Reading a Binding Surface: An Antibody Fv on a Phage Tail Assembly Chaperone-like Domain

The surface covered by this antibody is mostly helical, with a loop along one side. Its nonpolar part includes Ala61, Leu62, Ala65, Trp68 and Leu71, with Pro75 on the loop. Charged residues lie among and around these: Asp54, Arg58 and Glu80 on helices, and Glu108 near the chain's end. A binder here must cover greasy side chains while answering the charges beside them. The target is a phage tail assembly chaperone-like domain-containing protein from an Alphaproteobacteria bacterium. Every structure and every ranking below was computed; no laboratory measurement of affinity supports them.

The target sequence is: MIMENFYIGQDLGLNYAPEAAVWCNCNNAVLQKTNEGHWIISASVIDTADAAKDARIRRNALLSASDWTQLPNAPLSAEEKARWEQYRQHLRDIPKQSGFPTAIDWQEP

The starting Fv, with its heavy (VH) and light (VL) variable domains, is: VH: QVQLVQSGAEVKKPGSSVKVSCKASGGNFIKSTISWVRQAPGQGLEWMGGILTVLGTANYAQKFQGRVTITADESTSTAYMELSSLRSEDTAVYYCARFDLVDSPFALDVWGKGTTVTVSS VL: QSVLTQPPSVSAAPGQKVTISCSGSSSYNLGYFASWYQQLPGTAPKLLIYDNNKRPSGIPDRFSGSKSGTSATLGITGLQTGDEADYYCGTPDVSNPRIMVFGGGTKLTVL

Computed backbone of the complex, before any changes:
């Protein structure tokens, strides 16, 4: 099946083929039903509460994975320690970003 | 480029132990976790445990707690996995793999070629 | 039984597209940090996708990853006979990300 014949905004009518659902899952899209009963391919709308929850889980995991950098005997130069401290502070401040939770600047360590 | 070189195949009797080595080169051993993953014939991947090399602290899957010991030697950039009280069910290929704490978080980005351990009476 | 559920097999013809699903549970949420591994016959696994949708250097863009809720999906387009392999999803444990879990694996057959 050629998946490229589906597109955002397409009206699939009263029924849709399973291939449309597969395409949506692979292309950051969802199927939405109109008041007239038609199925439309739409861009995925992220629930802000779910996005905030996911962002905090990701942030907490990144903090946990970098805890070793905060140990007194970590094998890091003073410059490397400072970079890790800055990165970890950036992580803690992610919920304070103006774009949180839909447009997050994650930065890399 | 990072490589993990594992020790050779082993044939063991039930009730004995095996110790497999995994030498890292081309990367920063201390800034990683070395994991051990086994695969019995025709079966899937099974995570056994891993060691945070900077601390020498290991975590183990519950199934292997008490039978597996994972250690690391920073001076040789080598991790070891020892599995005791071997049974025929422990016949498998044992892989070491790197869990990079910096560049590829939470994924095993480099794998050894595997060490076949055969347990037979 | 694996805590991450994958279909045991999928198949498609050369040039086609397939997807491979990986479903977690309330205890293992793949929207966290999903990874995908390819194991060609007789070889060690190789990382294909990390951090849900990122490709390591050297992995072609016909391999893609996505997530939704507790589920992750690997997409492979332009199938080649050389793609015939076992595919595994993986994720770290939420409470201790030094612990890794794998799905049961999916055998891809290219017919």
């Amino acid at each position: 099946m050629i998946m490229e014949n589906f597109y955002i905004g397409q009206d699939l009518g009263l029924n849709y083929a399973p291939e449309a659902a597969v395409w949506c899952n692979c292309n950051n899209a969802v199927l939405q039903k109109t008041n007239e009963g038609h199925w439309i391919i739409s861009a995925s709308v992220i629930d802000t509460a779910d996005a905030a929850k996911d962002a905090r889980i990701r942030r907490n995991a990144l903090l946990s994975a970098s805890d070793w950098t905060q140990l007194p005997n970590a094998p890091l130069s003073a410059e490397e320690k400072a970079r890790w401290e800055q990165y970890r502070q950036h992580l803690r401040d992610i919920p304070k970003q103006s774009g949180f939770p839909t447009a997050i600047d994650w930065q890399e360590p | 480029q990072v490589q993990l070189v594992q020790s050779g195949a082993e044939v063991k009797k039930p009730g004995s132990s095996v110790k497999v080595s995994c030498k890292a080169s081309g990367g920063n051993f201390i800034k990683s976790t070395i994991s051990w993953v086994r695969q019995a014939p025709g079966q899937g991947l099974e995570w056994m445990g891993g060691i945070l090399t900077v601390l020498g602290t290991a975590n183990y899957a519950q199934k292997f707690q008490g039978r597996v010991t994972i250690t690391a030697d920073e001076s040789t950039s080598t991790a070891y996995m020892e599995l005791s009280s071997l049974r025929s069910e422990d016949t498998a290929v044992y892989y070491c793999a790197r869990f990079d704490l910096v560049d590829s978080p939470f994924a095993l980005d480099v794998w050894g070629k595997g060490t076949t351990v055969t347990v037979s009476s | 039984q694996s805590v991450l559920t994958q279909p045991p097999s999928v198949s498609a013809a050369p040039g086609q597209k397939v997807t491979i699903s990986c479903s977690g549970s309330s205890s293992y949420n793949l929207g966290y940090f999903a990874s995908w591994y390819q194991q060609l016959p007789g070889t060690a696994p190789k990382l294909l996708i990390y951090d849900n949708n990122k490709r390591p250097s050297g992995i072609p863009d016909r391999f893609s990853g996505s997530k939704s809720g507790t589920s992750a999906t690997l997409g492979i387009t332009g199938l080649q006979t050389g793609d015939e392999a076992d595919y595994y999803c993986g994720t770290p444990d939420v409470s201790n990300p030094r612990i890794m879990v794998f799905g049961g694996g999916t055998k891809l057959t290219v017919l």

Antibody residues are numbered sequentially along each chain, not by a standard antibody scheme.

In the starting model, VH Lys31 paired with target Glu80 and lay against Trp68, while VH Phe106 covered Ala61, Leu62 and Ala65. On the VL side, Phe33 packed against Arg58, Ala61 and Leu62, and Asp51 formed a salt bridge with Arg58.

The first candidate carried the VL mutation F33D, in CDR-L1. Predicted binding was far weaker, so the starting design remained the current lead. Phe33 had rested on Arg58, Ala61 and Leu62; with Asp33 the model gave no dependable placement. A likely reason is that a small charged group cannot replace an aromatic ring against Ala61 and Leu62, even with Arg58 nearby.

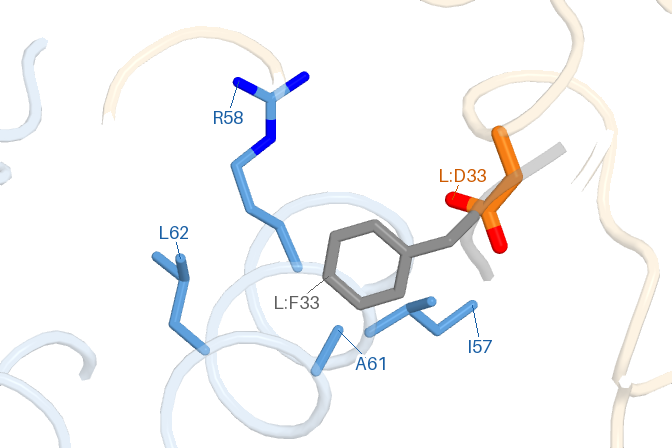
VL F33D with target residues Ile57, Arg58, Ala61 and Leu62 in blue, the old side chain in gray and the new one in orange. Throughout, dashed lines are the polar contacts of just the one model drawn; only those that persist from model to model count as bonds in the text.

Next came the VH mutation L55Q, in CDR-H2. This candidate ranked higher in silico and became the current lead. Both Leu55 and Gln55 packed against target Leu71, so that contact does not explain the gain. Elsewhere, the backbone of VL Tyr32 gained a hydrogen bond to Arg58, while VH Val54 lost its packing on Trp68. The polar side chain was evidently compatible with this spot in the model, but the contacts do not show why it was preferred.

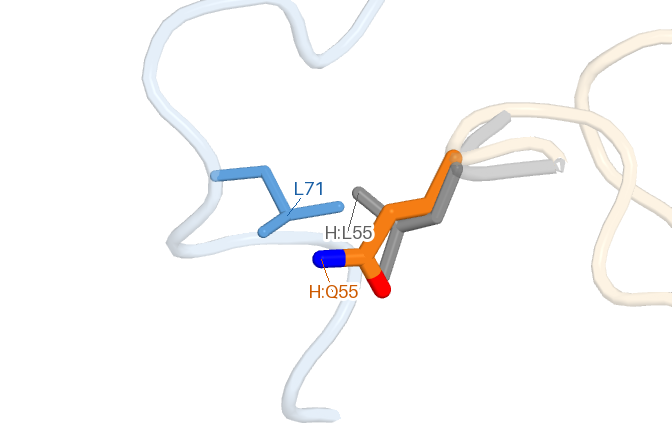
VH L55Q beside target Leu71, with the old binder laid onto the new pose.

The following candidate combined VH Q55Y/L101V/P105R with VL F33L. It underperformed the current lead by a wide margin in silico and was set aside. Before the change, Gln55 touched Leu71, Leu101 packed on Trp68, Pro105 made only marginal contact with Ala65, and VL Phe33 covered Arg58, Ala61 and Leu62. None of the four replacements had a trustworthy position in the new model. With four mutations made together, the loss cannot be assigned to any one of them.

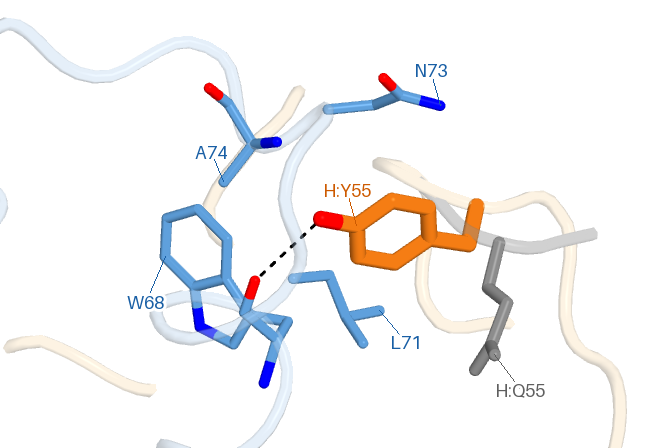
VH Q55Y, with target residues Trp68, Leu71, Asn73 and Ala74.

Four VL mutations were then made together: Y32K/F33L/D51G/K54H. They were predicted to destabilize the complex severely, and the lead stayed in place. In that lead, Tyr32 hydrogen-bonded to Asp54 and packed on Asp54 and Ile57, while its backbone bonded to Arg58. Asp51 and Lys54 formed salt bridges with Arg58 and Glu108. No replacement was placed reliably. D51G certainly removed the negative partner of Arg58, which may have contributed, but the individual costs remain unknown.

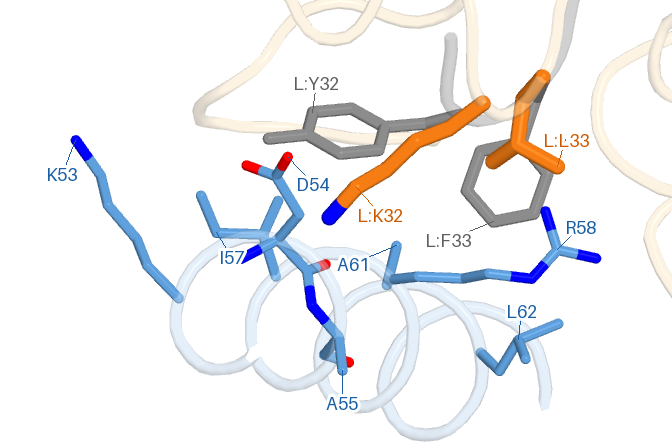
VL Y32K and F33L, with the variant laid onto the earlier design's pose near target residues Lys53, Asp54, Ala55, Ile57, Arg58, Ala61 and Leu62.

The VL mutation Y32V was tested alone. Predicted affinity hardly moved, and Tyr32 was retained in the lead. Val32 lost the hydrogen bond to Asp54 and the backbone bond to Arg58, but packed on Asp54, Ile57 and Arg58. Lys54 also lost its salt bridge with Glu108 and sat near the like charge of Arg58. One inference is that the nonpolar packing of valine offset the lost polar contacts.

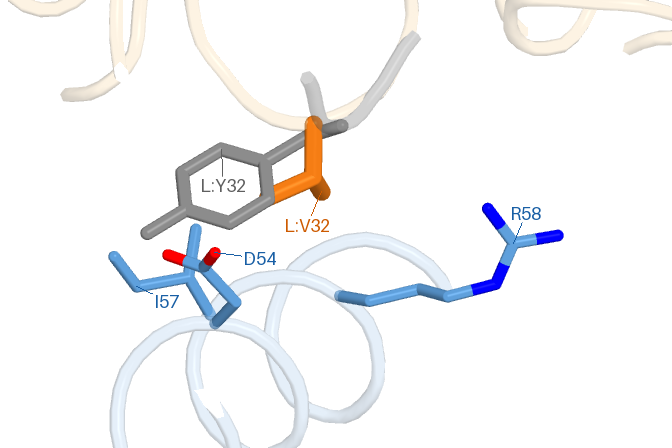
VL Y32V, with target residues Asp54, Ile57 and Arg58.

At the same position, the VL mutation Y32F was also tried alone. It ranked level with the current lead, which again was kept. Phe32 packed on Arg58 but lost the contacts of Tyr32 with Asp54 and Ile57, along with the backbone hydrogen bond. Since phenylalanine is tyrosine without its hydroxyl, the result suggests that this hydroxyl was not essential to the prediction.

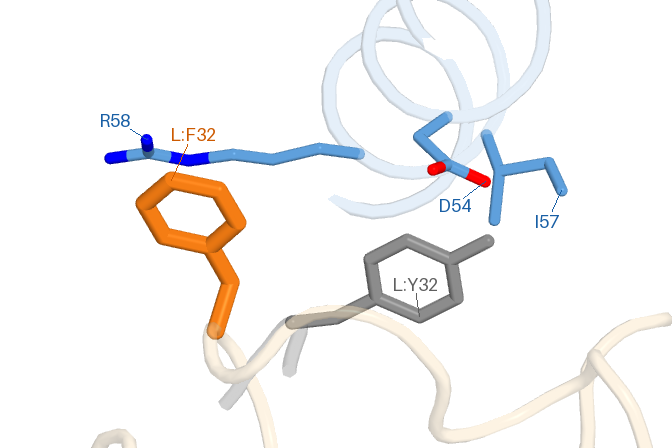
VL Y32F, with target residues Asp54, Ile57 and Arg58.

A combined candidate carried VH I30R/Q55N/F99E and VL Y32V. Predicted binding was much stronger, and all four mutations were carried forward in the new lead. Ile30 had packed on Pro75; Arg30 kept that contact and its side chain added a hydrogen bond to the backbone of Asn73. Asn55 still packed on Leu71. Residue 99 had no steady target contact before or after. Val32 packed on Asp54, Ile57 and Arg58 and, this time, kept the backbone hydrogen bond to Arg58. Y32V had been neutral alone in the previous lead, but the source of the joint gain was not isolated.

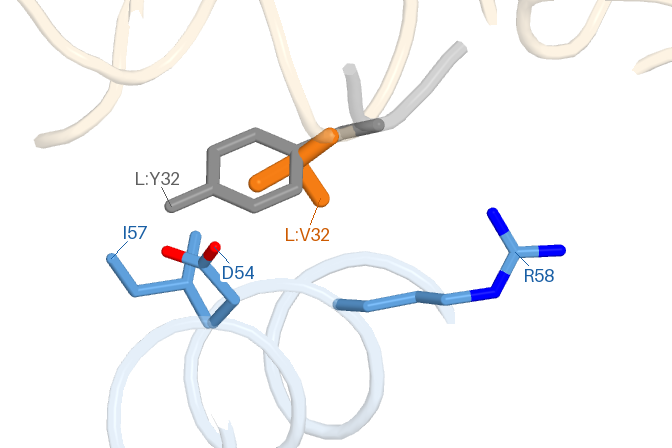
VL Y32V from the combined candidate, with target residues Asp54, Ile57 and Arg58.

The VH mutation L101F, in CDR-H3, came next as a single change. It was predicted to weaken binding greatly and was not kept. Leu101 had packed on target Trp68, whereas Phe101 packed on Ala65. VH Val102 also lost its contact with Trp68, and Val54 lost one with Asn73. The larger ring may not have fitted where leucine had been.

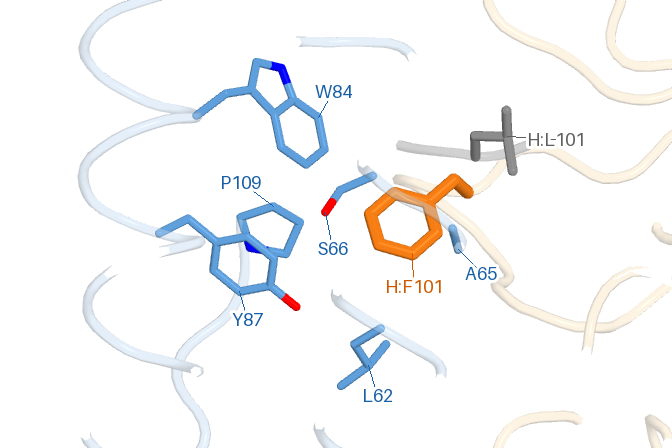
VH L101F, with the old binder laid onto the new pose near target residues Leu62, Ala65, Ser66, Trp84, Tyr87 and Pro109.

Another candidate joined VH K31F to VL V32E/D51Y/P97N. Its predicted affinity fell far below that of the lead, which was unchanged. Lys31 had packed on Trp68 and Pro75 and formed a salt bridge with Glu80; Asp51 had paired with Arg58. Val32 had its contacts with Asp54, Ile57 and Arg58, while Pro97 only grazed Ser64. The new side chains could not be placed with confidence. Losing both charged partners, Lys31 and Asp51, is a plausible contributor, though the mutations were not separated.

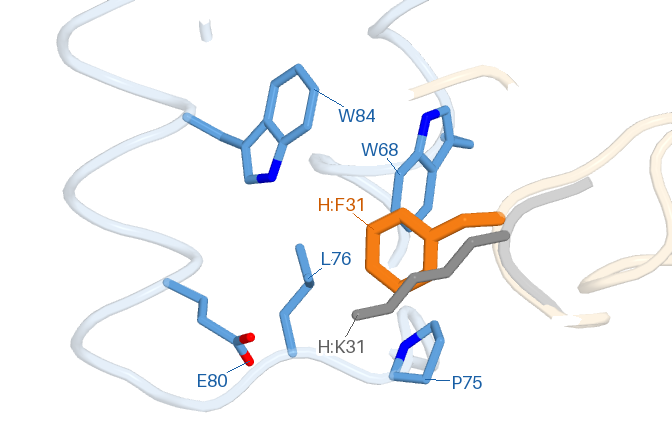
VH K31F, with the variant laid onto the earlier design's pose near target residues Trp68, Pro75, Leu76, Glu80 and Trp84.

The VH mutation F106L was tested alone in CDR-H3. This candidate outperformed the lead in silico and replaced it. Both Phe106 and Leu106 packed on Ala61 and Ala65. In addition, VL Val94 gained packing on Ile57, and Pro97 gained packing on Ser64. A smaller, still nonpolar side chain may have let the neighboring loops settle closer.

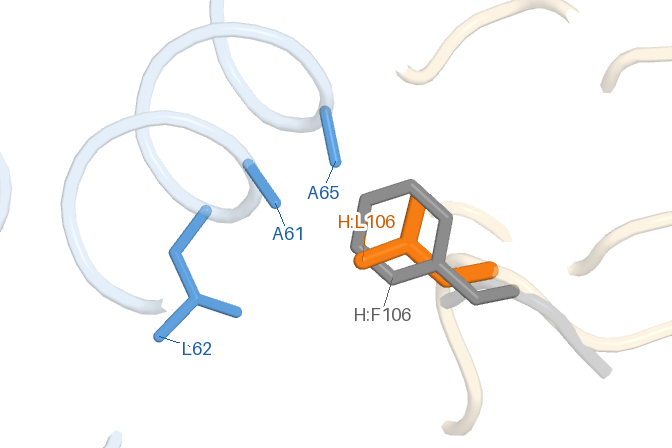
VH F106L, with target residues Ala61, Leu62 and Ala65.

VH L52F/N55L/L108M and VL R98N were then combined. The candidate ranked far lower, leaving the lead intact. Leu52 had packed on Trp68, but Phe52 made only slight contact with Ser64 and Trp68. Leu55 kept the contact with Leu71, and Val54 gained one with Trp68. Residue 108 had no steady target contact in either form; VL Asn98 retained a marginal touch on Ser64 but lost the one on Ala65. The bulkier Phe52 may have packed poorly, but its effect was not isolated.

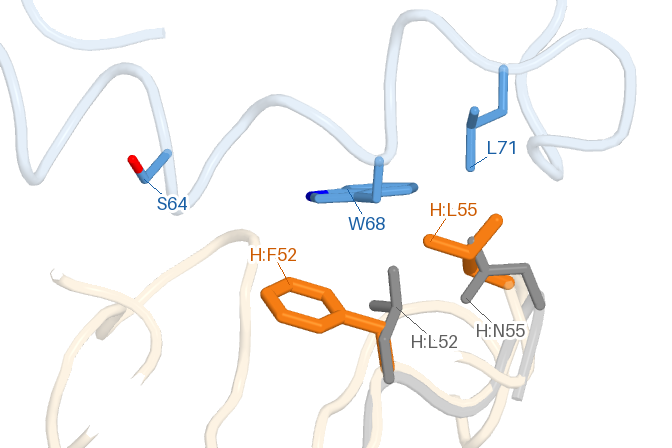
VH L52F and N55L, with target residues Ser64, Trp68 and Leu71.

The next set was VH R30Y/L101A with VL N29L/V32A. Predicted binding was much weaker, and the lead was kept. Tyr30 lost the hydrogen bond to Asn73 and touched Pro75 only lightly. Ala101 still packed on Trp68. Leu29 could not replace the hydrogen bond from Asn29 to Asp54, and Ala32 retained only a slight contact with Ile57. A new salt bridge between VL Arg98 and target Asp67 did not rescue the prediction. Smaller side chains at VH 101 and VL 32 offer less nonpolar surface, a possible part of the loss.

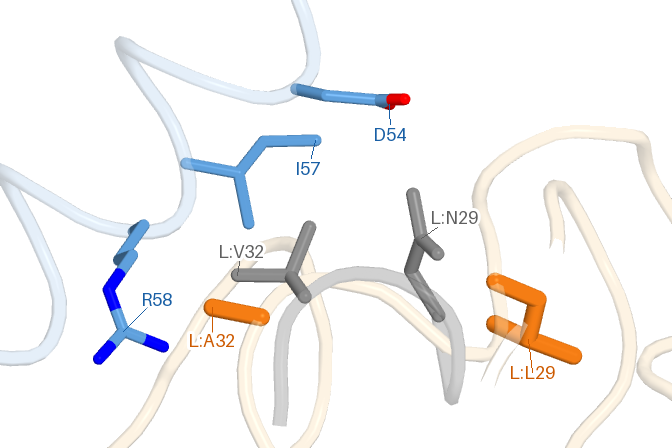
VL V32A and N29L, with target residues Asp54, Ile57 and Arg58.

The VH mutation R30L then examined CDR-H1 alone. Predicted affinity was essentially unchanged, and Arg30 stayed in the lead. Leu30 lost the side-chain hydrogen bond to the backbone of Asn73 but still packed on Pro75. The nonpolar contact may have been enough to hold the ranking steady.

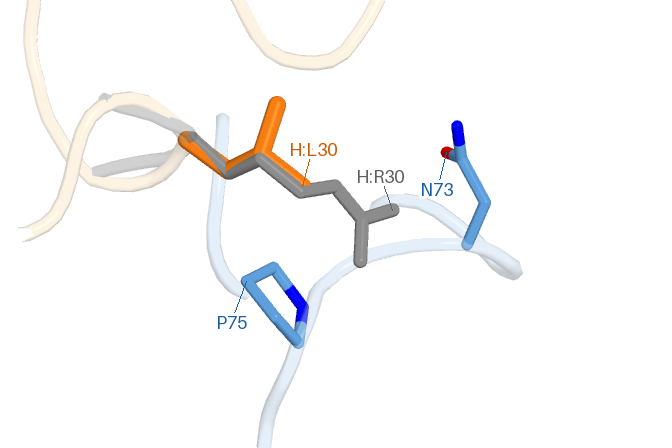
VH R30L, with target residues Asn73 and Pro75.

VH R30P/L101Y was next combined with VL V32R/R98K. The combination was predicted to destabilize the complex strongly, so none of it was adopted. The lead's contacts at these positions ran from Pro75 and Asn73, through Trp68, to Asp54, Ile57 and Arg58. No dependable pose was found for the replacements. V32R placed a positive side chain at a position that had contacted positive Arg58, a possible source of repulsion, but the blame cannot be divided.

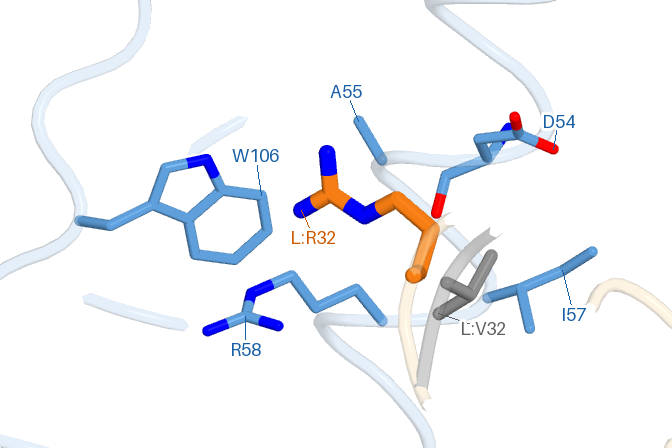
VL V32R, with the variant laid onto the earlier design's pose near target residues Asp54, Ala55, Ile57, Arg58 and Trp106.

The VH mutation L101D was made alone. Predicted binding was far weaker, and the lead did not change. Leu101 had packed on Trp68; Asp101 had no reliable placement. A negative charge is a poor substitute for a nonpolar side chain against that aromatic surface, which probably contributed.

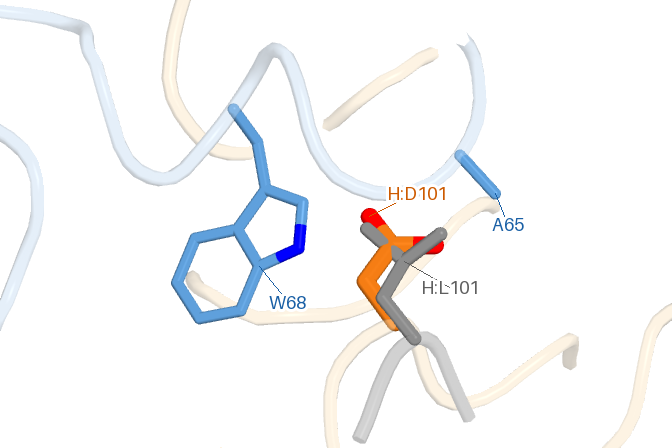
VH L101D, with the variant laid onto the earlier design's pose near target residues Ala65 and Trp68.

Finally, VH L52F/N55L/L106I was combined with VL V32L. This candidate ranked clearly lower, and the lead stood. Phe52 lost its packing on Trp68, while Leu55 packed on both Trp68 and Leu71. Ile106 kept Ala61 but lost Ala65. Leu32 kept Asp54, Ile57 and the backbone bond to Arg58, but no longer packed on Arg58. VL Arg98 gained polar contacts with Ser64 and Asp67, while Asn29 lost its bond to Asp54. The new contacts did not make up for the losses, though no single cause was isolated.

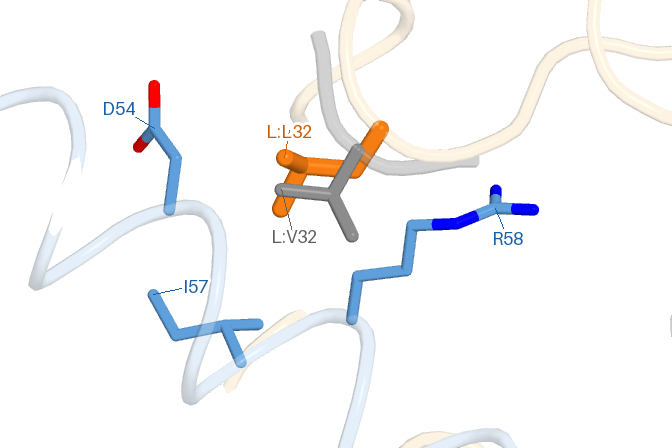
VL V32L, with target residues Asp54, Ile57 and Arg58.

The best design was therefore the lead established by F106L. Relative to the start it carried VH I30R/L55N/F99E/F106L and VL Y32V, and its predicted binding was far stronger.

The final Fv sequence is: VH: QVQLVQSGAEVKKPGSSVKVSCKASGGNFRKSTISWVRQAPGQGLEWMGGILTVNGTANYAQKFQGRVTITADESTSTAYMELSSLRSEDTAVYYCAREDLVDSPLALDVWGKGTTVTVSS VL: QSVLTQPPSVSAAPGQKVTISCSGSSSYNLGVFASWYQQLPGTAPKLLIYDNNKRPSGIPDRFSGSKSGTSATLGITGLQTGDEADYYCGTPDVSNPRIMVFGGGTKLTVL

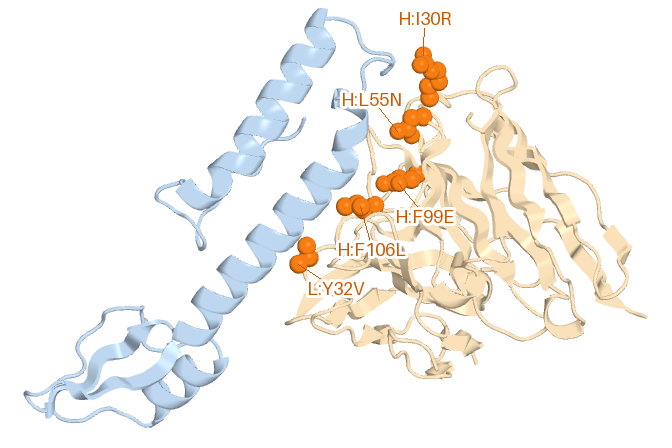
The whole final complex, with the target pale blue, the binder pale orange, and the side chains that differ from the start shown as orange spheres.

For this target, the predictions favor a fitted nonpolar center with charged partners around it. At VH 101, leucine facing Trp68 is the best choice tested; phenylalanine and aspartate each failed alone. At VH 106, leucine against Ala61 and Ala65 was preferred to phenylalanine. VL 33 favors phenylalanine over aspartate near Arg58, Ala61 and Leu62; leucine there appeared only in losing combinations, so its own effect is unclear.

VL 32 is more forgiving: tyrosine, valine and phenylalanine ranked alike in one background. Charged replacements there appeared only in losing groups, so caution is sensible, but not a firm rule. VH 30 can be arginine or leucine in the final background, both able to pack on Pro75. At VH 55, glutamine beat leucine, and asparagine belonged to a successful combination; a polar amide is a reasonable choice beside Leu71.

Keeping VL Asp51 opposite Arg58, VL Lys54 near Glu108, and VL Asn29 near Asp54 is also prudent. VH Lys31 is worth keeping for its packing on Trp68 and Pro75; its salt bridge with Glu80 was not among the final model's contacts. These four positions were changed only in groups, if at all, so their separate value is unproven. The same doubt applies to VH Leu52 on Trp68. Above all, the predictions warn against placing a charge in the nonpolar center, and against assuming that a larger side chain will pack better.